# Designing a nanobody against a GIY-YIG nuclease family protein

How does a binder cover a surface where charged and oily groups lie side by side? Burying a leucine is usually favorable, but burying the glutamate beside it strips away water that a polar partner must replace. This site, on a GIY-YIG nuclease family protein from Planctomycetota, combines glutamate-rich helices, largely hydrophobic strand residues and an N-terminal loop of mixed character. All structures and outcomes here come from a structural model, so they are plausible predictions that no experiment has checked.

Target sequence, possibly a single domain of the protein: MFIQTESKAQGWRAVAILEGRGECLLYVGRSSTHVRGEYLEAYAELLEDDEKEACTAIHLQQWQGTPDAGRWQTKNELRVPERAKLARVA

Starting nanobody: QVQLQESGGGLVQPGGSLRLSCAASGFKLRFYAMSWVRQAPGEGREWVSSIRGGGDFTYYADSVKGRFTIARDNVKNTLYLLMDSLKSDDTAVYYCARRRVYSPAYSWGQGTQVTVSS

Computed backbone of the complex, before any changes:
Amino acid sequence: MFIQTESKAQGWRAVAILEGRGECLLYVGRSSTHVRGEYLEAYAELLEDDEKEACTAIHLQQWQGTPDAGRWQTKNELRVPERAKLARVA
Amino acid sequence: QVQLQESGGGLVQPGGSLRLSCAASGFKLRFYAMSWVRQAPGEGREWVSSIRGGGDFTYYADSVKGRFTIARDNVKNTLYLLMDSLKSDDTAVYYCARRRVYSPAYSWGQGTQVTVSS
Repeated sequence: MFIQTESKAQGWRAVAILEGRGECLLYVGRSSTHVRGEYLEAYAELLEDDEKEACTAIHLQQWQGTPDAGRWQTKNELRVPERAKLARVA
Repeated sequence: QVQLQESGGGLVQPGGSLRLSCAASGFKLRFYAMSWVRQAPGEGREWVSSIRGGGDFTYYADSVKGRFTIARDNVKNTLYLLMDSLKSDDTAVYYCARRRVYSPAYSWGQGTQVTVSS
């Protein structure tokens, strides 16, 4: 079976950079404001604990070009949630 | 438990309209790629439409562009397929599907029958 999810692109996205595993798409939106507002909940919902351990960066990217002929360009790095901090405080 | 329940199918004449629903539980629908897929008698499953992100990005098979609209209600955690100008070729069982970007694993509903016949 074939499920087509991204044959054309536009807008903004947050991607998690996973050491040794590549990238994980967290959220796609039409504005950077929407992506910034949603990516932390997407991180919590989509990534397993070992993927969160592997996450070294989260990139905010904007699509440059037409939907058929372009590329994602990193505009900012976003904050990566700290997972071990709560355990150390306790 | 991840669950998907399709409904809203039925018998309709050519040119008619239907709205399919897919009630989701066990996950937050807005963060996943969600799709409608159909299977006509004697054929494999055919992708129809997908939605992802904050509800801003929708995708359609060429055979349904301009006639079908995918939508979702994040409060009700429900996916919709609004079907207009139905044709006999649209006769199929329609399935709602969820998938995570890095995983080929899907969750499927049991399907809802759409029959377009005079």

Numbering runs sequentially along each chain and follows no antibody scheme. Target residues are always identified as such, and all others belong to the binder.

At the start, the first binding loop, CDR1, meets target Glu38, Glu41 and Glu45 through Lys28, Arg30, Phe31 and Tyr32. CDR2 runs along target Tyr27 to Arg30, while CDR3 reaches target Cys24, Leu25, Glu48 and Glu51. Each round modifies the current lead, the best design so far.

1. What does Tyr32→Trp do in CDR1? The variant ranks higher and becomes the current lead. Like tyrosine, tryptophan hydrogen-bonds to target Glu45 and rests against target Glu45 and Leu46. Arg100 also gains contact with target Cys24. Since the two rings have the same partners, the contacts offer little explanation for the gain.

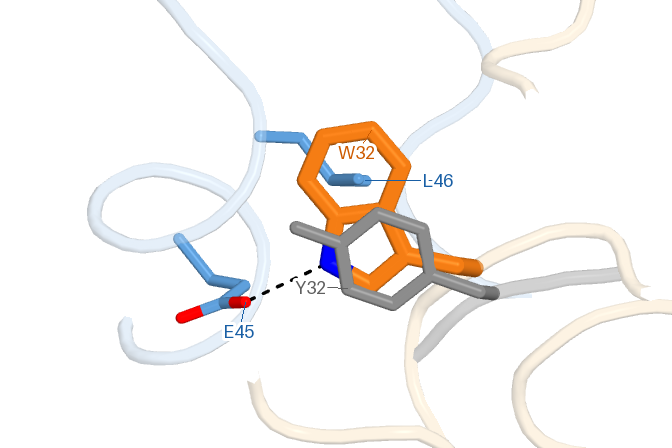
Tyr32→Trp, with the old side chain in gray, the new one in orange, and target Glu45 and Leu46 in blue. Each close-up shows one of several predicted models, with close polar atoms joined by dashes; the text goes by what most predictions agree on, which may be fewer bonds.

2. How does Trp32→Tyr + Gly54→Asn + Tyr102→Pro fare? It ranks far lower and is dropped. In the current lead, Trp32 engages target Glu45 and Leu46, while Gly54 and Tyr102 only graze the surface. The variant cannot be placed reliably on the target, so there are no new contacts to compare, and no single substitution can be blamed.

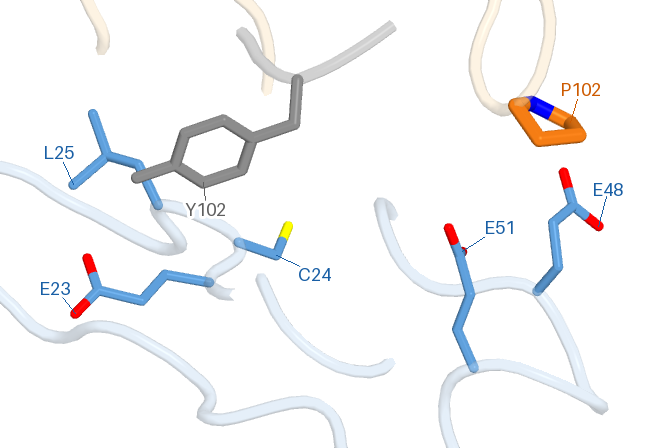
Tyr102→Pro, with the variant overlaid on the earlier design's pose, near target Glu23, Cys24 and Leu25.

3. What happens with Gly54→Asn alone? The modelled interaction gets weaker, and glycine stays. Glycine brushes target Tyr27, Val28 and Gly29, and asparagine adds only a faint contact with target His34. In this setting, the amide may give up some water without receiving a hydrogen bond in return.

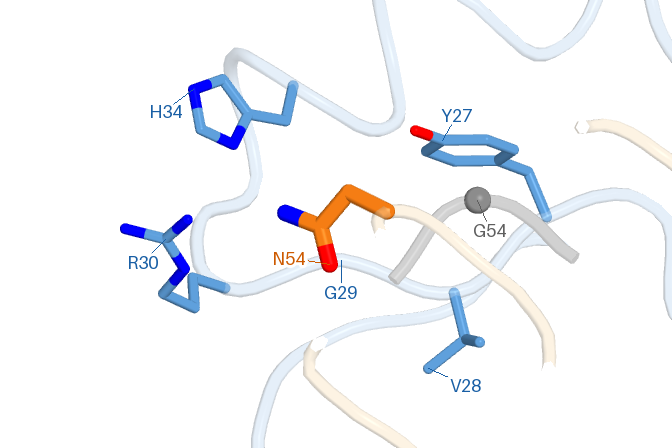
Gly54→Asn beside target Tyr27, Val28, Gly29 and His34.

4. What follows from Arg30→His + Arg100→Tyr + Tyr102→Lys? The design comes out far behind in the prediction and is set aside. Arg30 forms salt bridges with target Glu38 and Glu41 in the current lead, as Arg100 does with target Glu51, whereas the variant has no dependable placement. Removing these positive charges from an acidic surface is a plausible cause, though the substitutions are not tested separately.

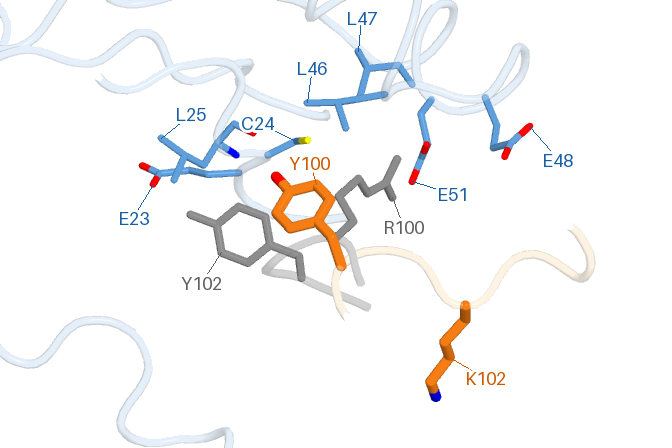
Arg100→Tyr + Tyr102→Lys, superimposed on the earlier design's pose, with target Cys24, Leu46, Glu48 and Glu51.

5. Does Arg99→Leu make a difference? It is predicted to be neutral, so the current lead stands. Arginine has no stable partner, while leucine lies against target Ile3. Tyr102 picks up target Leu18, but Arg100 loses its packing with target Cys24 and Leu46. The gains and losses may roughly cancel.

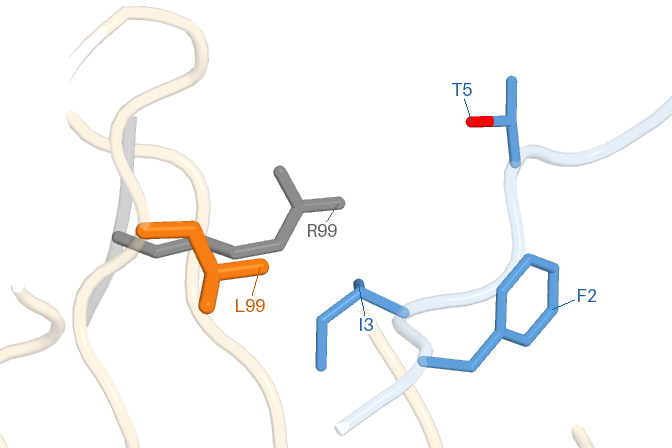
Arg99→Leu near target Phe2, Ile3 and Thr5.

6. How does the site respond to Phe31→Arg? The variant underperforms badly in silico and is discarded. Phenylalanine nestles among target Tyr27, Glu41, Ala42, Glu45 and Leu46, and with arginine the model finds no convincing arrangement. Despite the nearby acids, this spot probably favors a ring that covers nonpolar atoms, including the carbon stems of the glutamates.

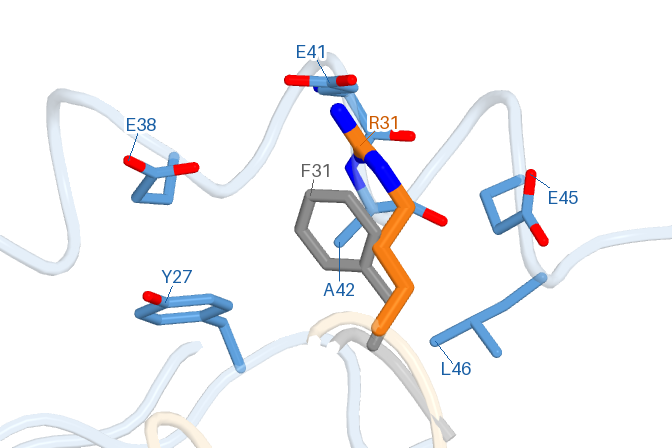
Phe31→Arg, laid over the earlier design's pose, among target Tyr27, Glu41, Ala42, Glu45 and Leu46.

7. What comes of Ser50→Ile + Gly53→Leu + Gly55→Arg in CDR2? The combination ranks lower and is not kept. Leu53 gains contact with target Leu25, Tyr27 and Val28, but neither Ile50 nor Arg55 finds a lasting partner, and the backbone hydrogen bond from position 55 to target Val28 disappears. The nanobody shifts, with Phe57 leaving target Val28 and Val101 leaving target Leu25. The added bulk may disturb the loop's close fit along the strand.

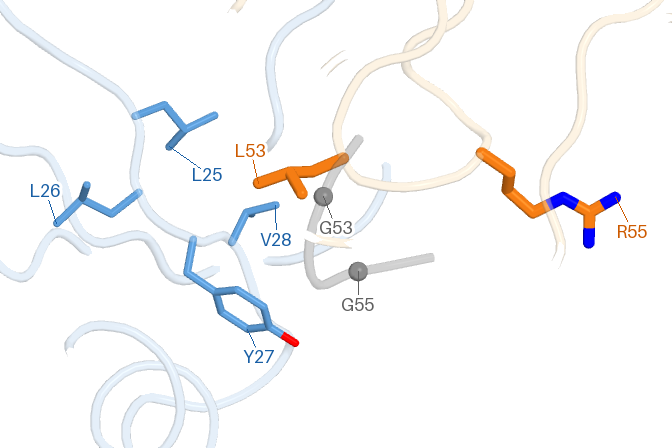
Gly53→Leu + Gly55→Arg beside target Leu25, Leu26, Tyr27 and Val28.

8. What is the effect of Arg52→Trp? The modelled interaction gets stronger, and Trp52 joins the current lead. The salt bridge to target Glu6 goes, while packing against target Leu25 and Val28 remains. Gly54 gains a backbone hydrogen bond with target Val28, and Arg99 reaches target Phe2. An uncharged, hydrophobic side chain seems to suit this patch well enough to outweigh the lost ion pair.

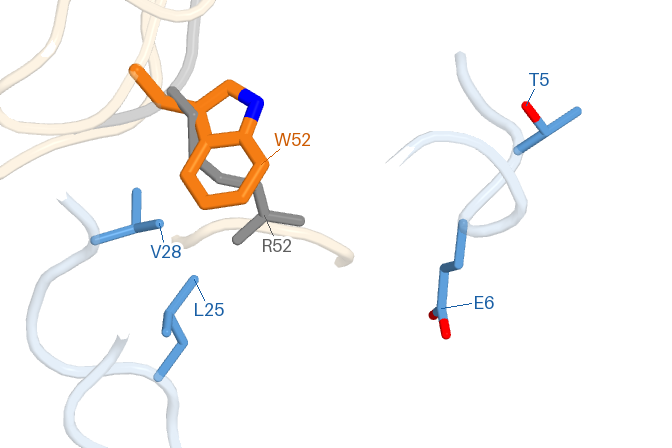
Arg52→Trp with target Thr5, Glu6, Leu25 and Val28.

9. Where does Gly53→Met + Arg99→Tyr + Arg100→Ile place the design? It ranks far below the current lead, which stays. Met53 covers target Leu25, Tyr27 and Val28, and position 99 trades target Phe2 for target Ile3. Ile100, however, retains neither arginine's salt bridge to target Glu51 nor its packing with target Cys24 and Leu46. Trp32 and Val101 lose packing too. The missing charge is a reasonable suspect, as in round 4, but bulk at position 53 could also contribute.

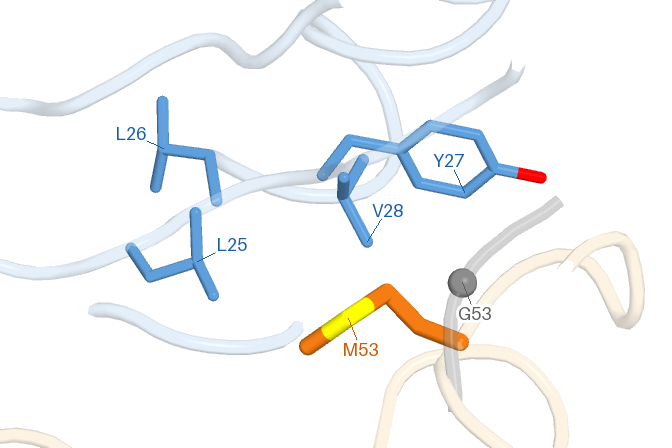
Gly53→Met alongside target Leu25, Leu26, Tyr27 and Val28.

10. How does Gly54→Asn behave with Trp52 present? It is predicted to be deleterious and is left out. Asparagine leans on target Tyr27, but the backbone hydrogen bond with target Val28 is lost. Trp52 gains target Thr5 while Arg99 loses target Phe2. The new packing apparently fails to repay these losses.

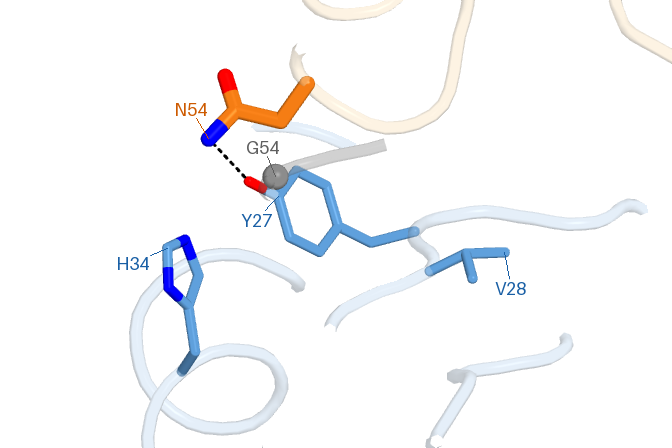
Gly54→Asn near target Tyr27, Val28 and His34.

11. What does Trp32→Tyr + Gly54→Asn + Tyr102→Pro do on this background? It comes out level in the prediction and is not adopted. Tyr32 keeps the packing at target Glu45 and Leu46 without the hydrogen bond, while Asn54 and Pro102 make only glancing contacts. New packing by Phe31, Trp52 and Phe57, against target Leu46, Glu6 and Ala9 respectively, may compensate. The same set ranks far lower in round 2, where position 52 is arginine, so its predicted effect depends on context.

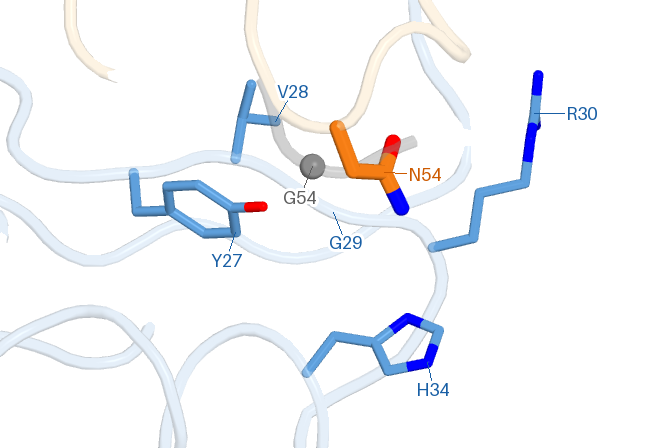
Gly54→Asn with target Tyr27, Val28, Gly29, Arg30 and His34.

12. How does Trp52→Val + Val101→Pro + Tyr102→Ala compare? It outperforms the current lead in silico and replaces it. Position 52 moves from target Leu25 and Val28 to target Thr5. Pro101 sits against target Cys24 and Leu46 instead of target Leu25, and Ala102 meets target Cys24 instead of target Gln4 and Glu6. Arg100 gives up target Cys24 and Leu46 and gains a salt bridge to target Glu48. One reading is that proline takes over the nonpolar patch while arginine turns toward the acids, though the credit belongs to the whole set.

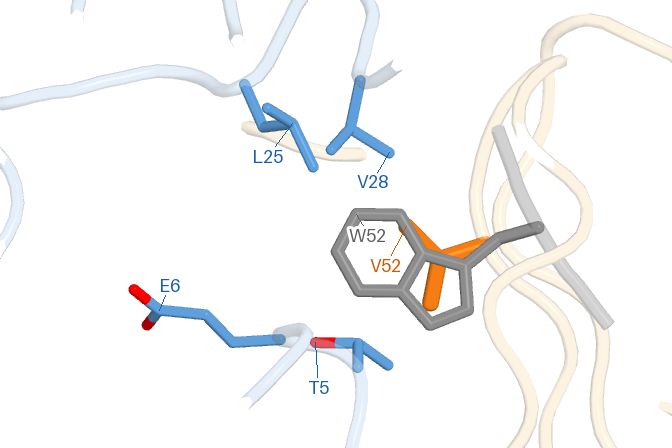
Trp52→Val near target Thr5, Glu6, Leu25 and Val28.

13. What results from Gly55→Ile + Phe57→Tyr + Tyr106→Val? The modelled interaction weakens, and none is retained. Ile55 gains packing with target Val28 and Gly29. Tyr57, though, engages only target Gln10, through packing and a hydrogen bond to its backbone, whereas phenylalanine spans target Ala9, Val28, Gly29 and Arg30. Val106 loses tyrosine's contact with target Ile3. Reduced aromatic coverage may account for the decline.

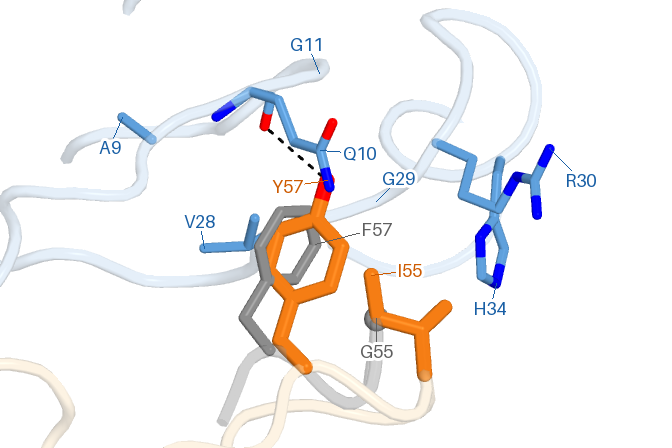
Gly55→Ile + Phe57→Tyr with target Ala9, Gln10, Val28, Gly29 and Arg30.

14. What does Ala33→Gln + Arg99→Leu + Ser103→Thr bring? The set is predicted to be beneficial, and all three are carried forward. None of the old side chains has a steady partner. Afterward, Gln33 still has none, Leu99 just skims target Phe2, and Thr103 lightly meets target Glu51, while Phe31 loses target Leu46. These contacts do not explain the improvement.

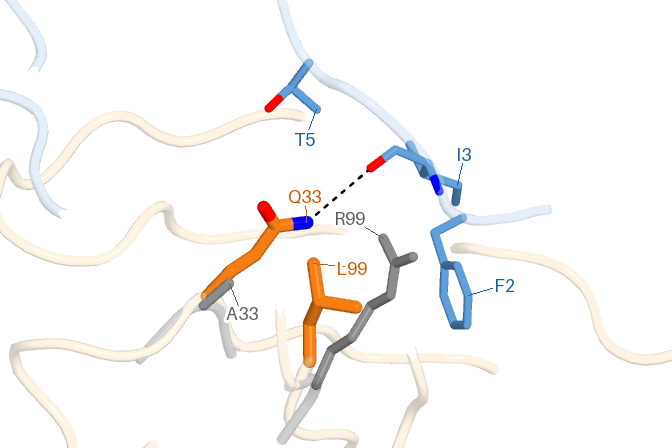
Ala33→Gln + Arg99→Leu with target Phe2, Ile3 and Thr5.

15. How does Gly54→Asn fare in these altered loops? It ranks about the same, so the current lead keeps glycine. Glycine's backbone hydrogen-bonds to target Tyr27. Asparagine both contacts and hydrogen-bonds to that residue, and also bonds to the backbone of target Val28. Polar partners may offset the cost of accommodating the amide here, without providing a net gain.

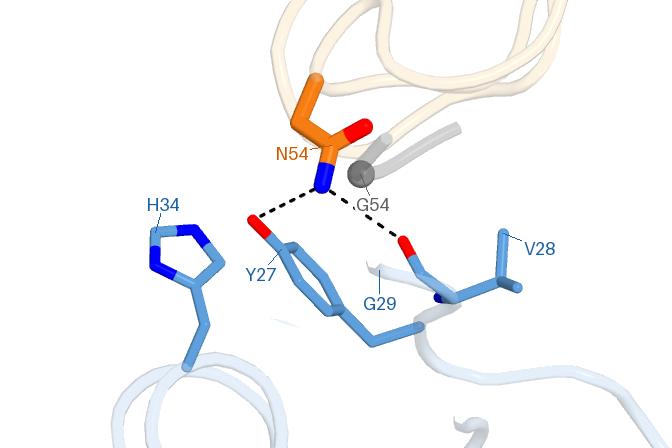
Gly54→Asn next to target Tyr27, Val28, Gly29 and His34.

16. What changes with Leu29→Phe? The design comes out ahead in the prediction and becomes the current lead. Neither side chain makes sustained contact with the target. Elsewhere, Phe31 gains target Glu38, Phe57 gains target Gln10, and Tyr59 hydrogen-bonds to the backbone of target Lys8, while Gly54 loses its bond to target Tyr27. The effect is presumably indirect, perhaps through internal packing that adjusts the loops.

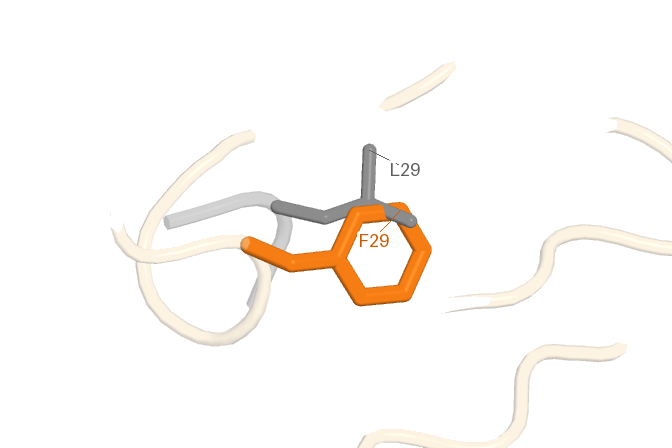
Leu29→Phe, with no target residue near enough to be drawn.

17. Does Arg100→Lys alter the outcome? The modelled interaction is essentially unchanged, and arginine remains. Lysine preserves the salt bridge to target Glu51 and the packing with target Glu48. It loses the salt bridge to the latter but hydrogen-bonds to the backbone of target Leu46. This suggests that a long, positive side chain matters more than arginine's particular shape.

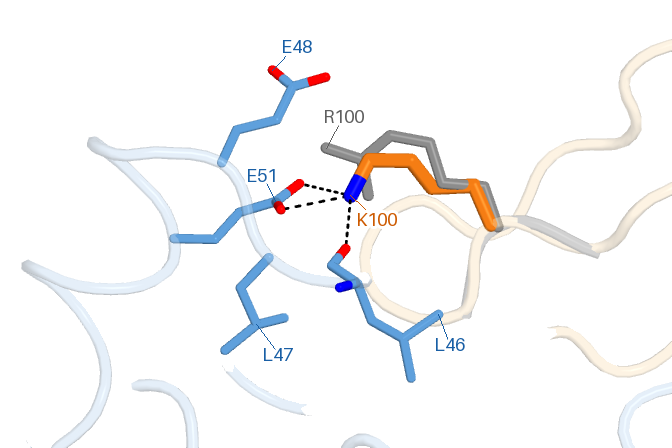
Arg100→Lys among target Leu46, Leu47, Glu48 and Glu51.

18. What does Pro101→Leu do to CDR3? The variant underperforms in silico, so proline stays. Proline fits against target Cys24 and Leu46, while leucine merely grazes target Leu25. Leu99 and Pro104 also lose target Thr5, and Ala102 loses target Glu51. Losses spread along the loop suggest that proline's constrained backbone helps position its neighbors.

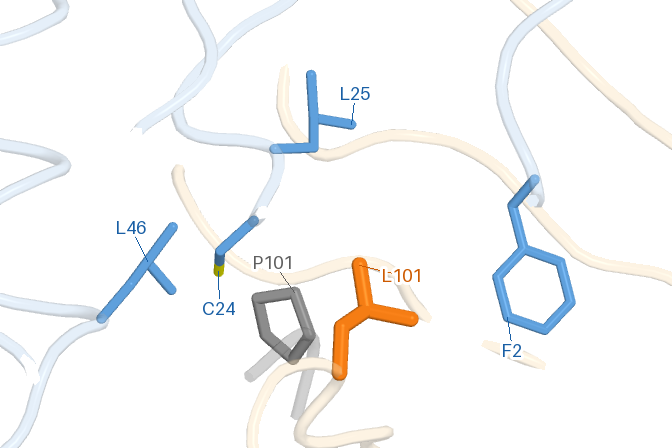
Pro101→Leu with target Phe2, Cys24, Leu25 and Leu46.

19. What happens with Trp32→Tyr alone? The substitution is predicted to be neutral, and tryptophan is kept. Tyrosine maintains the hydrogen bond to target Glu45 and the packing with target Glu45 and Leu46, adding a bond to that glutamate's backbone. Meanwhile, Leu99 and Pro104 lose target Thr5. Tryptophan's advantage in round 1 therefore seems to depend on the surrounding sequence.

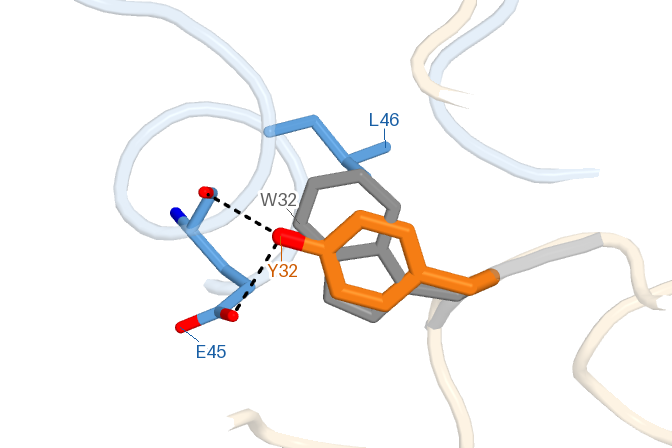
Trp32→Tyr beside target Glu45 and Leu46.

The best design overall comes from round 16 and ranks far higher than the start, with a confidently predicted interface. Relative to the starting nanobody, it carries Leu29→Phe + Tyr32→Trp + Ala33→Gln + Arg52→Val + Arg99→Leu + Val101→Pro + Tyr102→Ala + Ser103→Thr.

Final sequence: QVQLQESGGGLVQPGGSLRLSCAASGFKFRFWQMSWVRQAPGEGREWVSSIVGGGDFTYYADSVKGRFTIARDNVKNTLYLLMDSLKSDDTAVYYCARLRPATPAYSWGQGTQVTVSS

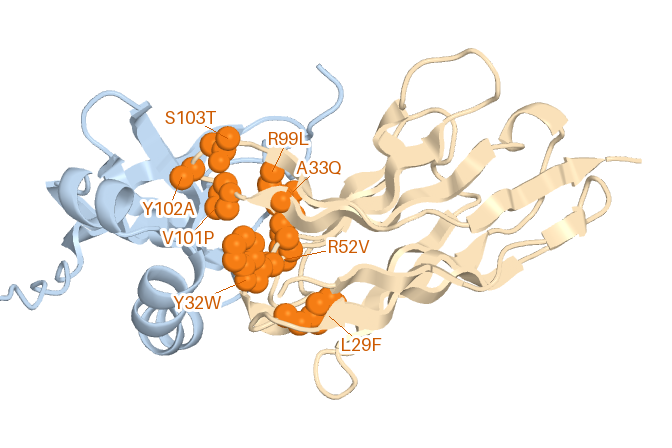
The whole final complex, with the target in pale blue, the binder in pale orange, and side chains that differ from the start as orange spheres.

What does this target want from a binder? Along its acidic helices, the predictions favor positive charges flanking aromatic rings. Lys28 and Arg30 pair with target Glu41, and Arg30 also with target Glu38, while arginine or lysine at position 100 serves target Glu51. Phe31 and either tryptophan or tyrosine at position 32 cover the surface around target Ala42, Glu45 and Leu46.

Along the strand, the favored design has a hydrophobic residue at position 52, glycines at 53 to 55, Asp56 paired with target Arg30, and Phe57 spread across the neighboring surface. Proline at 101 suits target Cys24 and Leu46, and phenylalanine at 29 appears to help indirectly. In the final model, the target's N-terminal loop also meets Gln33, Tyr59, Leu99, Pro104, Tyr106 and framework residues such as Trp47, though their individual contributions are unresolved.

The predictions argue against arginine at 31 and leucine at 101. Less directly, since the evidence comes from combined substitutions, they disfavor removing the charges at 30 and 100 or adding bulk at 53 and 55. Asparagine at 54 is neutral at best, and extra hydrophobic contact is not favored when it comes at the expense of existing salt bridges or backbone hydrogen bonds along the strand, except at position 52, where giving up a salt bridge is predicted to pay.